User: How can a nanobody grip a helical surface rich in charged and polar side chains, when water already solvates those groups so well? The target is the nuclear export protein of influenza A virus.

Target sequence: MDSNTITSFQDILQRMSKMQLESSSADLNGMITQFERLKIYRDSLGESVMRMGDLHSLQNRNATWRDELSQKFEEIRWLIAECRNILTRTENSFEQITFLQALQLLLEVESEIRTFSFQLI

Starting nanobody: EVQLLESGGGEVQPGGSLRLSCAASGFTLSSYIMSWYRQAPGKQREWVSTILSTGLTLYAESVKGRFTISRDNAKNTLYLQMSSLRAEDTAVYYCAKMDLRSIGSPDDDSAYDYWGQGTLVTVKP

The predicted pose of the binder on its target:
């Protein structure tokens, strides 16, 4: 599970970067960057769970924690919408497979973050 | 305290080469998304290149094939290798650290929380 998830982010990012060879109507640079931000965020949550003391620190930090979480969900929904938008337009099978797998990854990550956030409330 | 310190700017003839450096302190450079920007006199700051934490690189169309972004993780230093320099490359060059909590593309300068002071590159006419 965990190694599969790590490979999926790197694999998705690498495939998307190959699409950067030509100008695109989709903002692939923006999507690549947001996927990277999401990967870093998800990895930081995993490290926090592995360090048991950090759960208590997260709960005590500051009032902005809930706003940061809400912003992260908005970023995920933006990525989902962009992936769906590309899928409605593309007939290229490499793009179809890549963005379908990206959608699946985004939904799994959204579920993972939501589950973690319930543990902090 | 986060600090970014550019160096390596100077005067160069058209077609020449120059390597810029950005020494980072207060954070691990390879854990973040890092970019080069430039600002020519009388113009807005423009995005040049980005390196992701995974090592993937992105380039503005105007510099693609001529510039190479890289990093040395042991030295915590970002580089921009510039070649085939042209007069329109004359600018102050900045390195910038992306705010991972922000929303924005690499070419959106509001996505960055820390900037260096800049280093001047002048390509003679």
């Amino acid at each position: 599970m965990d190694s599969n998830t790590i490979t999926s982010f790197q694999d998705i990012l690498q495939r998307m970067s190959k699409m950067q060879l030509e100008s695109s109507s989709a903002d692939l640079n923006g999507m690549i960057t947001q996927f990277e931000r999401l990967k870093i965020y998800r990895d930081s949550l995993g490290e926090s769970v592995m360090r048991m003391g950090d759960l208590h620190s997260l709960q005590n930090r500051n009032a902005t924690w809930r706003d940061e979480l809400s912003q992260k969900f908005e970023e995920i929904r933006w990525l989902i919408a962009e992936c769906r938008n590309i899928l409605t337009r593309t007939e290229n099978s490499f793009e179809q497979i890549t963005f379908l797998q990206a959608l699946q990854l985004l939904l799994e990550v959204e579920s993972e973050i939501r589950t973690f956030s319930f543990q902090l409330i | 305290e986060v600090q970014l310190l550019e160096s390596g700017g100077g005067e160069v003839q058209p077609g020449g080469s120059l390597r810029l450096s950005c020494a980072a302190s207060g954070f691990t450079l390879s854990s973040y998304i890092m970019s080069w920007y430039r600002q020519a006199p009388g113009k807005q700051r423009e995005w040049v290149s980005t390196i992701l934490s995974t090592g993937l690189t992105l380039y503005a169309e105007s510099v693609k094939g001529r510039f190479t972004i890289s990093r040395d993780n042991a030295k915590n230093t970002l580089y921009l290798q510039m070649s085939s320099l042209r007069a329109e490359d004359t600018a102050v060059y900045y390195c910038a650290k992306m705010d991972l909590r922000s929303i924005g593309s690499p070419d959106d300068d509001s996505a960055y929380d820390y900037w260096g002071q800049g280093t001047l590159v002048t390509v003679k006419p």

Reply: It has to replace the displaced water with well-placed hydrogen bonds and cover the available hydrocarbon, including the stems of polar side chains. In the starting model, the binder's CDR1 and CDR2 loops meet target E36, while CDR3 lies across target T33 and R37 and reaches Q71 and E75. Numbering runs sequentially along each chain, without an antibody scheme. All structures and binding effects here are computed rather than measured, and may be mistaken.

User: With the replacements I33L and G104L, does the binder become less sticky toward the target?

Reply: Yes, it is predicted to be far less sticky, so the parent sequence, meaning the best design so far, stays unchanged. In the parent, I33 in CDR1 rests against target E36, and the backbone of G104 in CDR3 hydrogen bonds to target R37. The mutant cannot be placed reliably on the target. Leucine may crowd the space at 104 or fit differently at 33, but the two effects cannot be separated.

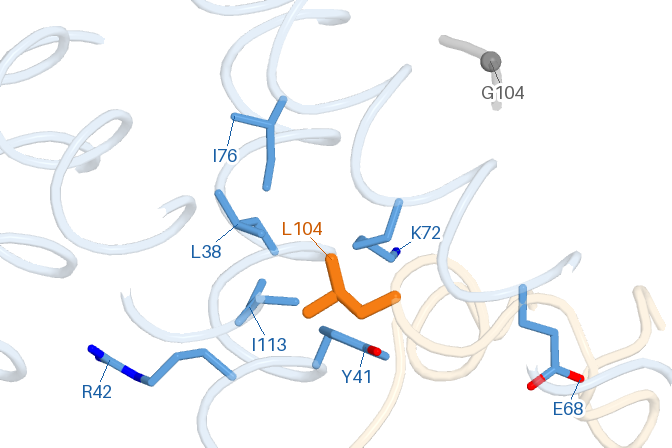
G104L is overlaid on the parent's pose, with the old side chain gray, the new one orange and target residues, including L38, Y41 and K72, blue. Only one of the repeated predictions is pictured each time, with dashes for its possible hydrogen bonds; the text goes by what most predictions agree on, which may be fewer bonds.

User: If the binder carried L52K and G104Q, would it hold the target more firmly?

Reply: No, the expected hold is much weaker, and neither replacement is kept. Binder L52 in CDR2 lies against target E36, so a lysine might seem to offer a salt bridge, yet no dependable pose emerges. Losing leucine's nonpolar surface could be responsible, as could glutamine disturbing the backbone bond from position 104 to target R37.

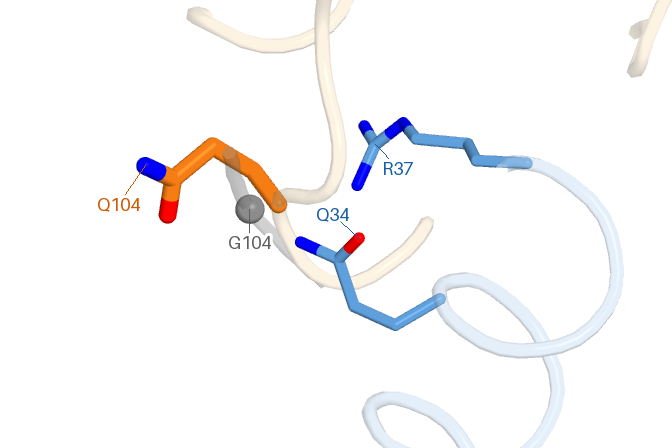
G104Q is overlaid on the parent's pose beside target Q34 and R37.

User: What happens to binding when the binder carries I103G and P106L?

Reply: Predicted binding improves, and this mutant becomes the parent sequence. Both positions are in CDR3. I103 touches target Q71 and E75, whereas glycine makes a backbone hydrogen bond to target Q34. P106 sits against target N29 and T33; leucine keeps the N29 contact and forms a backbone bond to T33. Elsewhere, binder L52 gains contact with target I32 and binder L58 with target S17 and Q20, although the side chain of binder S102 loses its bond to target R37. A less constrained loop may settle better, but neither replacement can be credited alone.

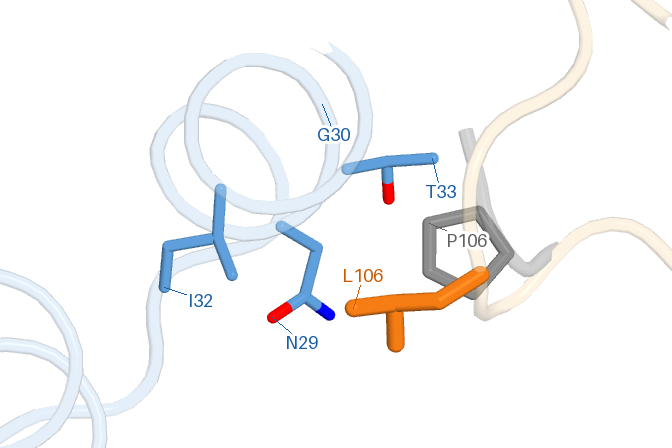
P106L is shown with target N29, G30, I32 and T33.

User: Suppose I introduce S31K. What happens to binding?

Reply: Computed binding stays about level, and the parent keeps serine. Either residue at this CDR1 position only grazes target I40, which suggests that it lies too near the edge to matter much. The side-chain bond from binder S102 to target R37 returns without a clear benefit.

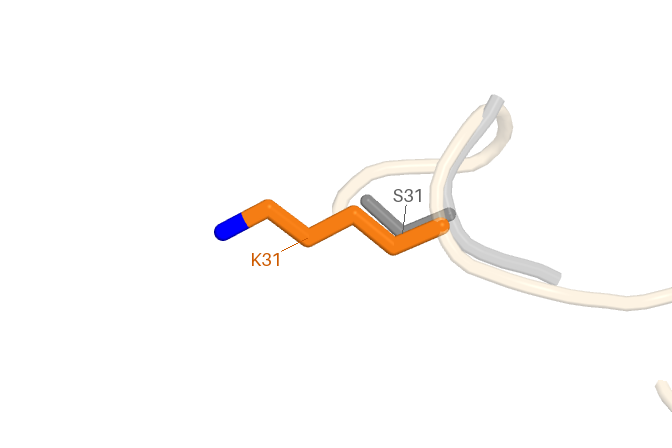
S31K is shown with no target residue close enough to be drawn.

User: Is the L56I version a better binder than the parent sequence?

Reply: Yes, it is predicted to be better, and L56I is carried forward. Both side chains at this CDR2 position nestle against target L13 and Q14. Isoleucine branches closer to the backbone and may suit the patch better, though the local contacts do not explain the gain. Farther away, target R37 picks up hydrogen bonds from the binder's L100 backbone and S102 side chain.

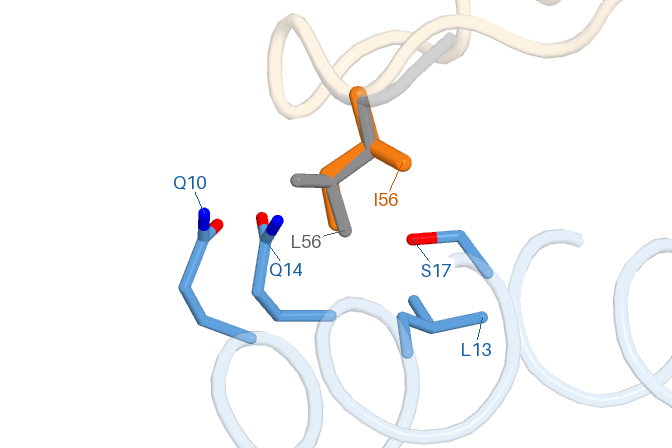
L56I is shown with target Q10, L13, Q14 and S17.

User: Does L106G make the binder less sticky?

Reply: Yes, far less sticky in the prediction, so leucine stays. In the parent, L106 leans on target N29 and bonds through its backbone to target T33; with glycine, the complex has no trustworthy arrangement. Glycine could in principle make the same backbone bond, so the likely costs are lost side-chain packing and a floppier CDR3.

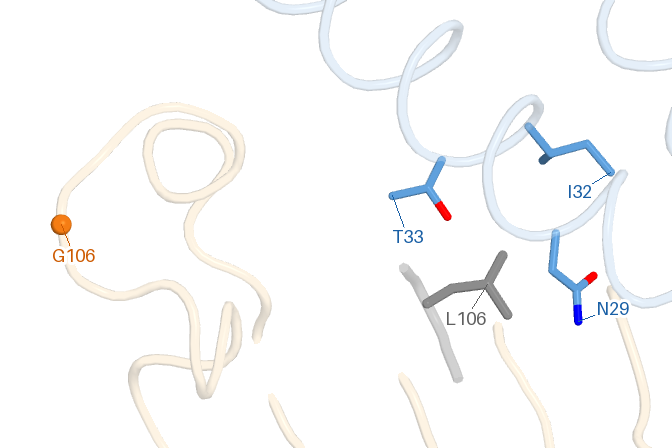
L106G is overlaid on the parent's pose near target N29, I32 and T33.

User: Would M98F together with G104L give a firmer hold?

Reply: No, the modelled hold is much looser, and both are dropped. At CDR3 position 98, phenylalanine covers target T33 and R37 just as methionine does. Leucine at 104, however, loses glycine's backbone bond to R37 and only brushes target T33 and Q34. The backbone bonds from binder D99 and S102 to R37 also vanish, as does the bond from framework K64 to target L21. This suggests a displaced loop, although the bulkier ring at 98 may share the blame.

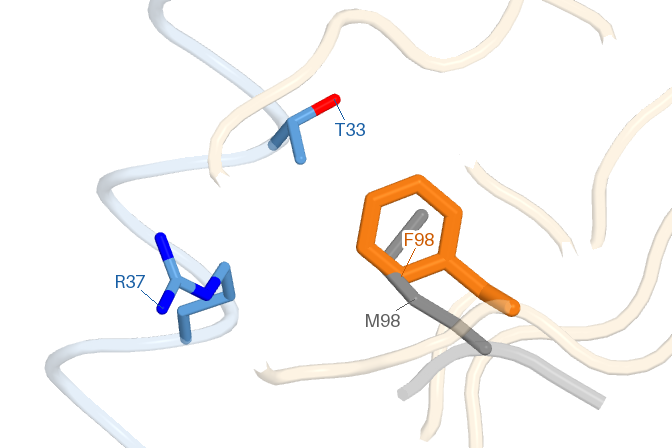
M98F is shown with target T33 and R37.

User: What happens to binding when the binder carries G103W?

Reply: Binding is predicted to improve, and W103 joins the parent sequence. Glycine's backbone bond to target Q34 gives way to tryptophan packing against target E74, E75 and W78. The broad indole ring can cover both glutamate stems and an aromatic neighbour. That plausibly outweighs losing the Q34 bond and the backbone bond from binder L100 to target R37.

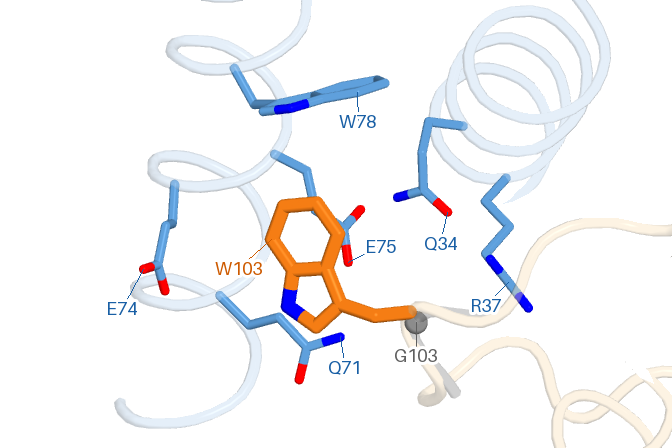
G103W is shown with target Q34, R37, Q71, E74, E75 and W78.

User: If I introduce I33N, how does binding respond?

Reply: Predicted binding falls sharply, and the parent keeps I33. This CDR1 isoleucine lies against target E36, while the asparagine mutant has no reliable placement. Asparagine is similar in size but polar, so the position probably needs a nonpolar surface even though its target neighbour is charged.

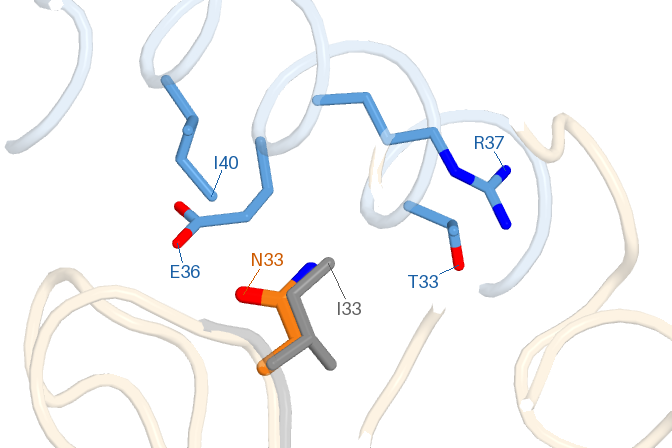
I33N is overlaid on the parent's pose with target T33, E36, R37 and I40.

User: Is the S102D version a better binder than the parent sequence?

Reply: No, it is predicted to be poorer, and serine stays. S102 in CDR3 bonds to target R37 through both backbone and side chain. Aspartate keeps only the backbone bond, despite a charge that complements arginine. Binder G104 also switches its backbone bond from target R37 to Q34. Geometry around this arginine seems to matter more than charge.

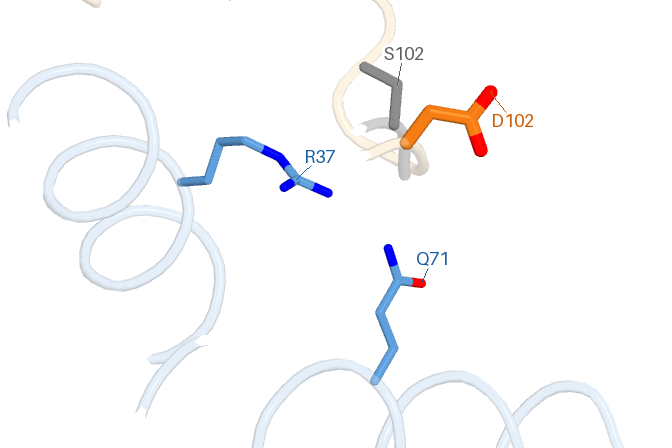
S102D is shown with target R37 and Q71.

User: And with S102Y, does the binder become less sticky?

Reply: Yes, it is expected to be far less sticky, so the parent stands. Tyrosine likewise keeps only the backbone bond to target R37, and binder G104 again shifts to target Q34. Binder L100 regains a backbone bond to R37, but binder M98 loses contact with R37 and W103 with target E74. Both replacements at 102 appear to rearrange the loop, with the large ring disturbing more of its packing.

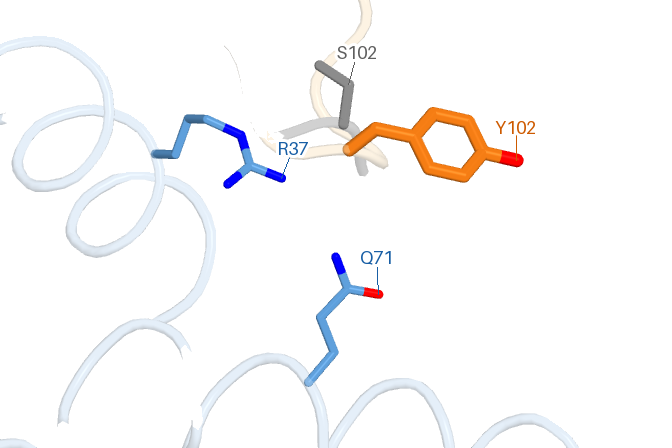
S102Y is shown with target R37 and Q71.

User: Would S31K give a firmer hold in the current parent sequence?

Reply: No, the computed hold is about as firm as before, and it is not adopted. Serine skims target I40, and lysine skims both I40 and E47. Such a glancing approach to an opposite charge probably earns little in water.

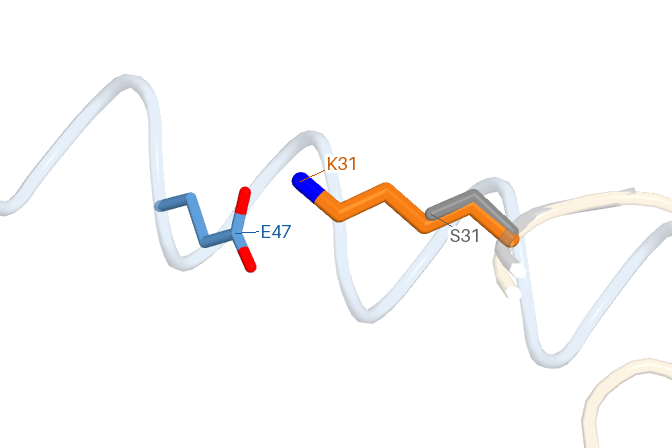
S31K is shown with target E47.

User: What happens to binding with L106K?

Reply: Predicted binding deteriorates greatly, so L106 remains. Lysine preserves the backbone bond to target T33 and trades packing against target N29 for a hydrogen bond to it. Meanwhile, binder L52 and L58 both lose contact with target I32, and binder S105 loses its bond to the backbone of target G30. Taken with the glycine mutant, this suggests that nonpolar bulk at 106 helps seat the neighbouring contacts.

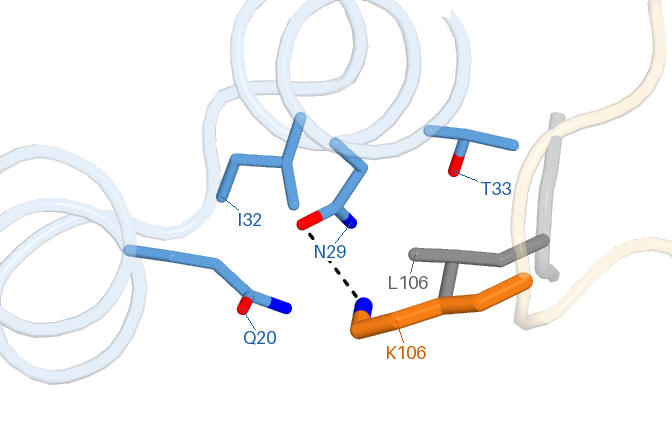
L106K is shown with target Q20, N29, I32 and T33.

User: Suppose I introduce S53R and W103G together. What happens?

Reply: Modelled binding drops steeply, and neither is kept. In CDR2, arginine retains serine's backbone bond to target E36 and its contact with target I40, but loses the side-chain bond to E36. Glycine at 103 gives up target E74, E75 and W78 for a backbone bond to Q34. Binder L52 also parts from target I32, and binder R101 from target Q71. The earlier comparison at 103 suggests that removing tryptophan explains some of the drop, leaving arginine's share uncertain.

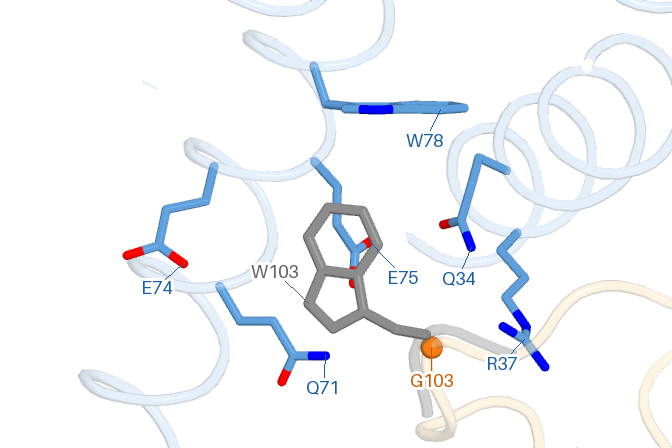
W103G is shown with target Q34, R37, Q71, E74, E75 and W78.

User: Is the mutant with D99L and L100Y a better binder than the parent sequence?

Reply: No, it is predicted to be far poorer, and the parent is retained. In the parent's CDR3, the D99 backbone bonds to target R37 and L100 rests on target I40. The mutant yields no credible pose. Removing the charge might reshape the loop, or tyrosine might be too large beside I40, but there are no new contacts to decide between these ideas.

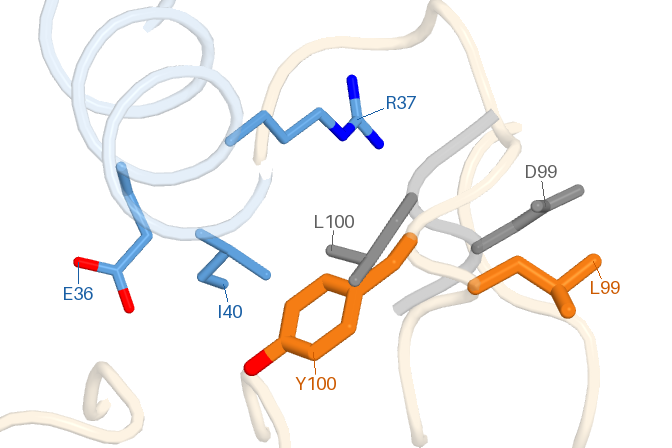
D99L and L100Y are overlaid on the parent's pose with target E36, R37 and I40.

User: Which design is best overall?

Reply: It is the starting nanobody with L56I, I103W and P106L, position 103 having passed through glycine. It is predicted to bind far better than the start, and its interface is modelled with confidence.

Final sequence: EVQLLESGGGEVQPGGSLRLSCAASGFTLSSYIMSWYRQAPGKQREWVSTILSTGITLYAESVKGRFTISRDNAKNTLYLQMSSLRAEDTAVYYCAKMDLRSWGSLDDDSAYDYWGQGTLVTVKP

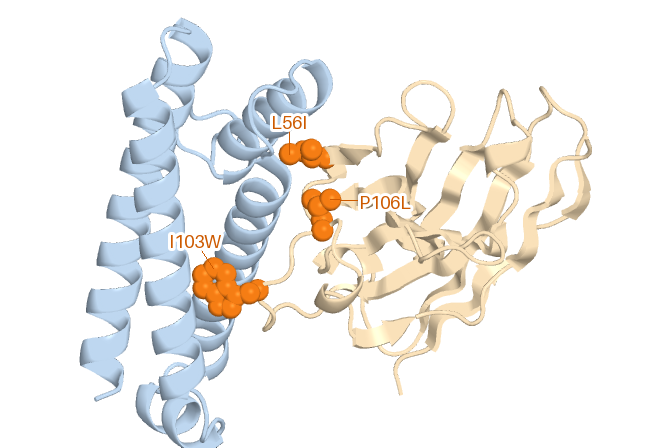
The whole final complex is shown with the target pale blue, the binder pale orange and the side chains that differ from the start as orange spheres.

User: What does this target want from a binder?

Reply: The predictions favor nonpolar packing around a hydrogen-bonded centre. On the binder, that means isoleucine at 33 against target E36, isoleucine at 56 against target L13 and Q14, tryptophan at 103 over target E74, E75 and W78, and leucine at 106 beside target N29. At the centre, the backbones of binder D99, S102 and G104 hold target R37, and small, neutral serine is preferred at 102. Keeping binder G104, L52, S53, M98, D99 and L100 also looks prudent, though the evidence there comes only from paired replacements.

The predictions disfavor polar asparagine at 33, glycine or lysine at 106, and added bulk where CDR3 meets R37, while lysine at 31 offers no clear gain. They give no support to adding a charge merely because the target has an opposite one nearby.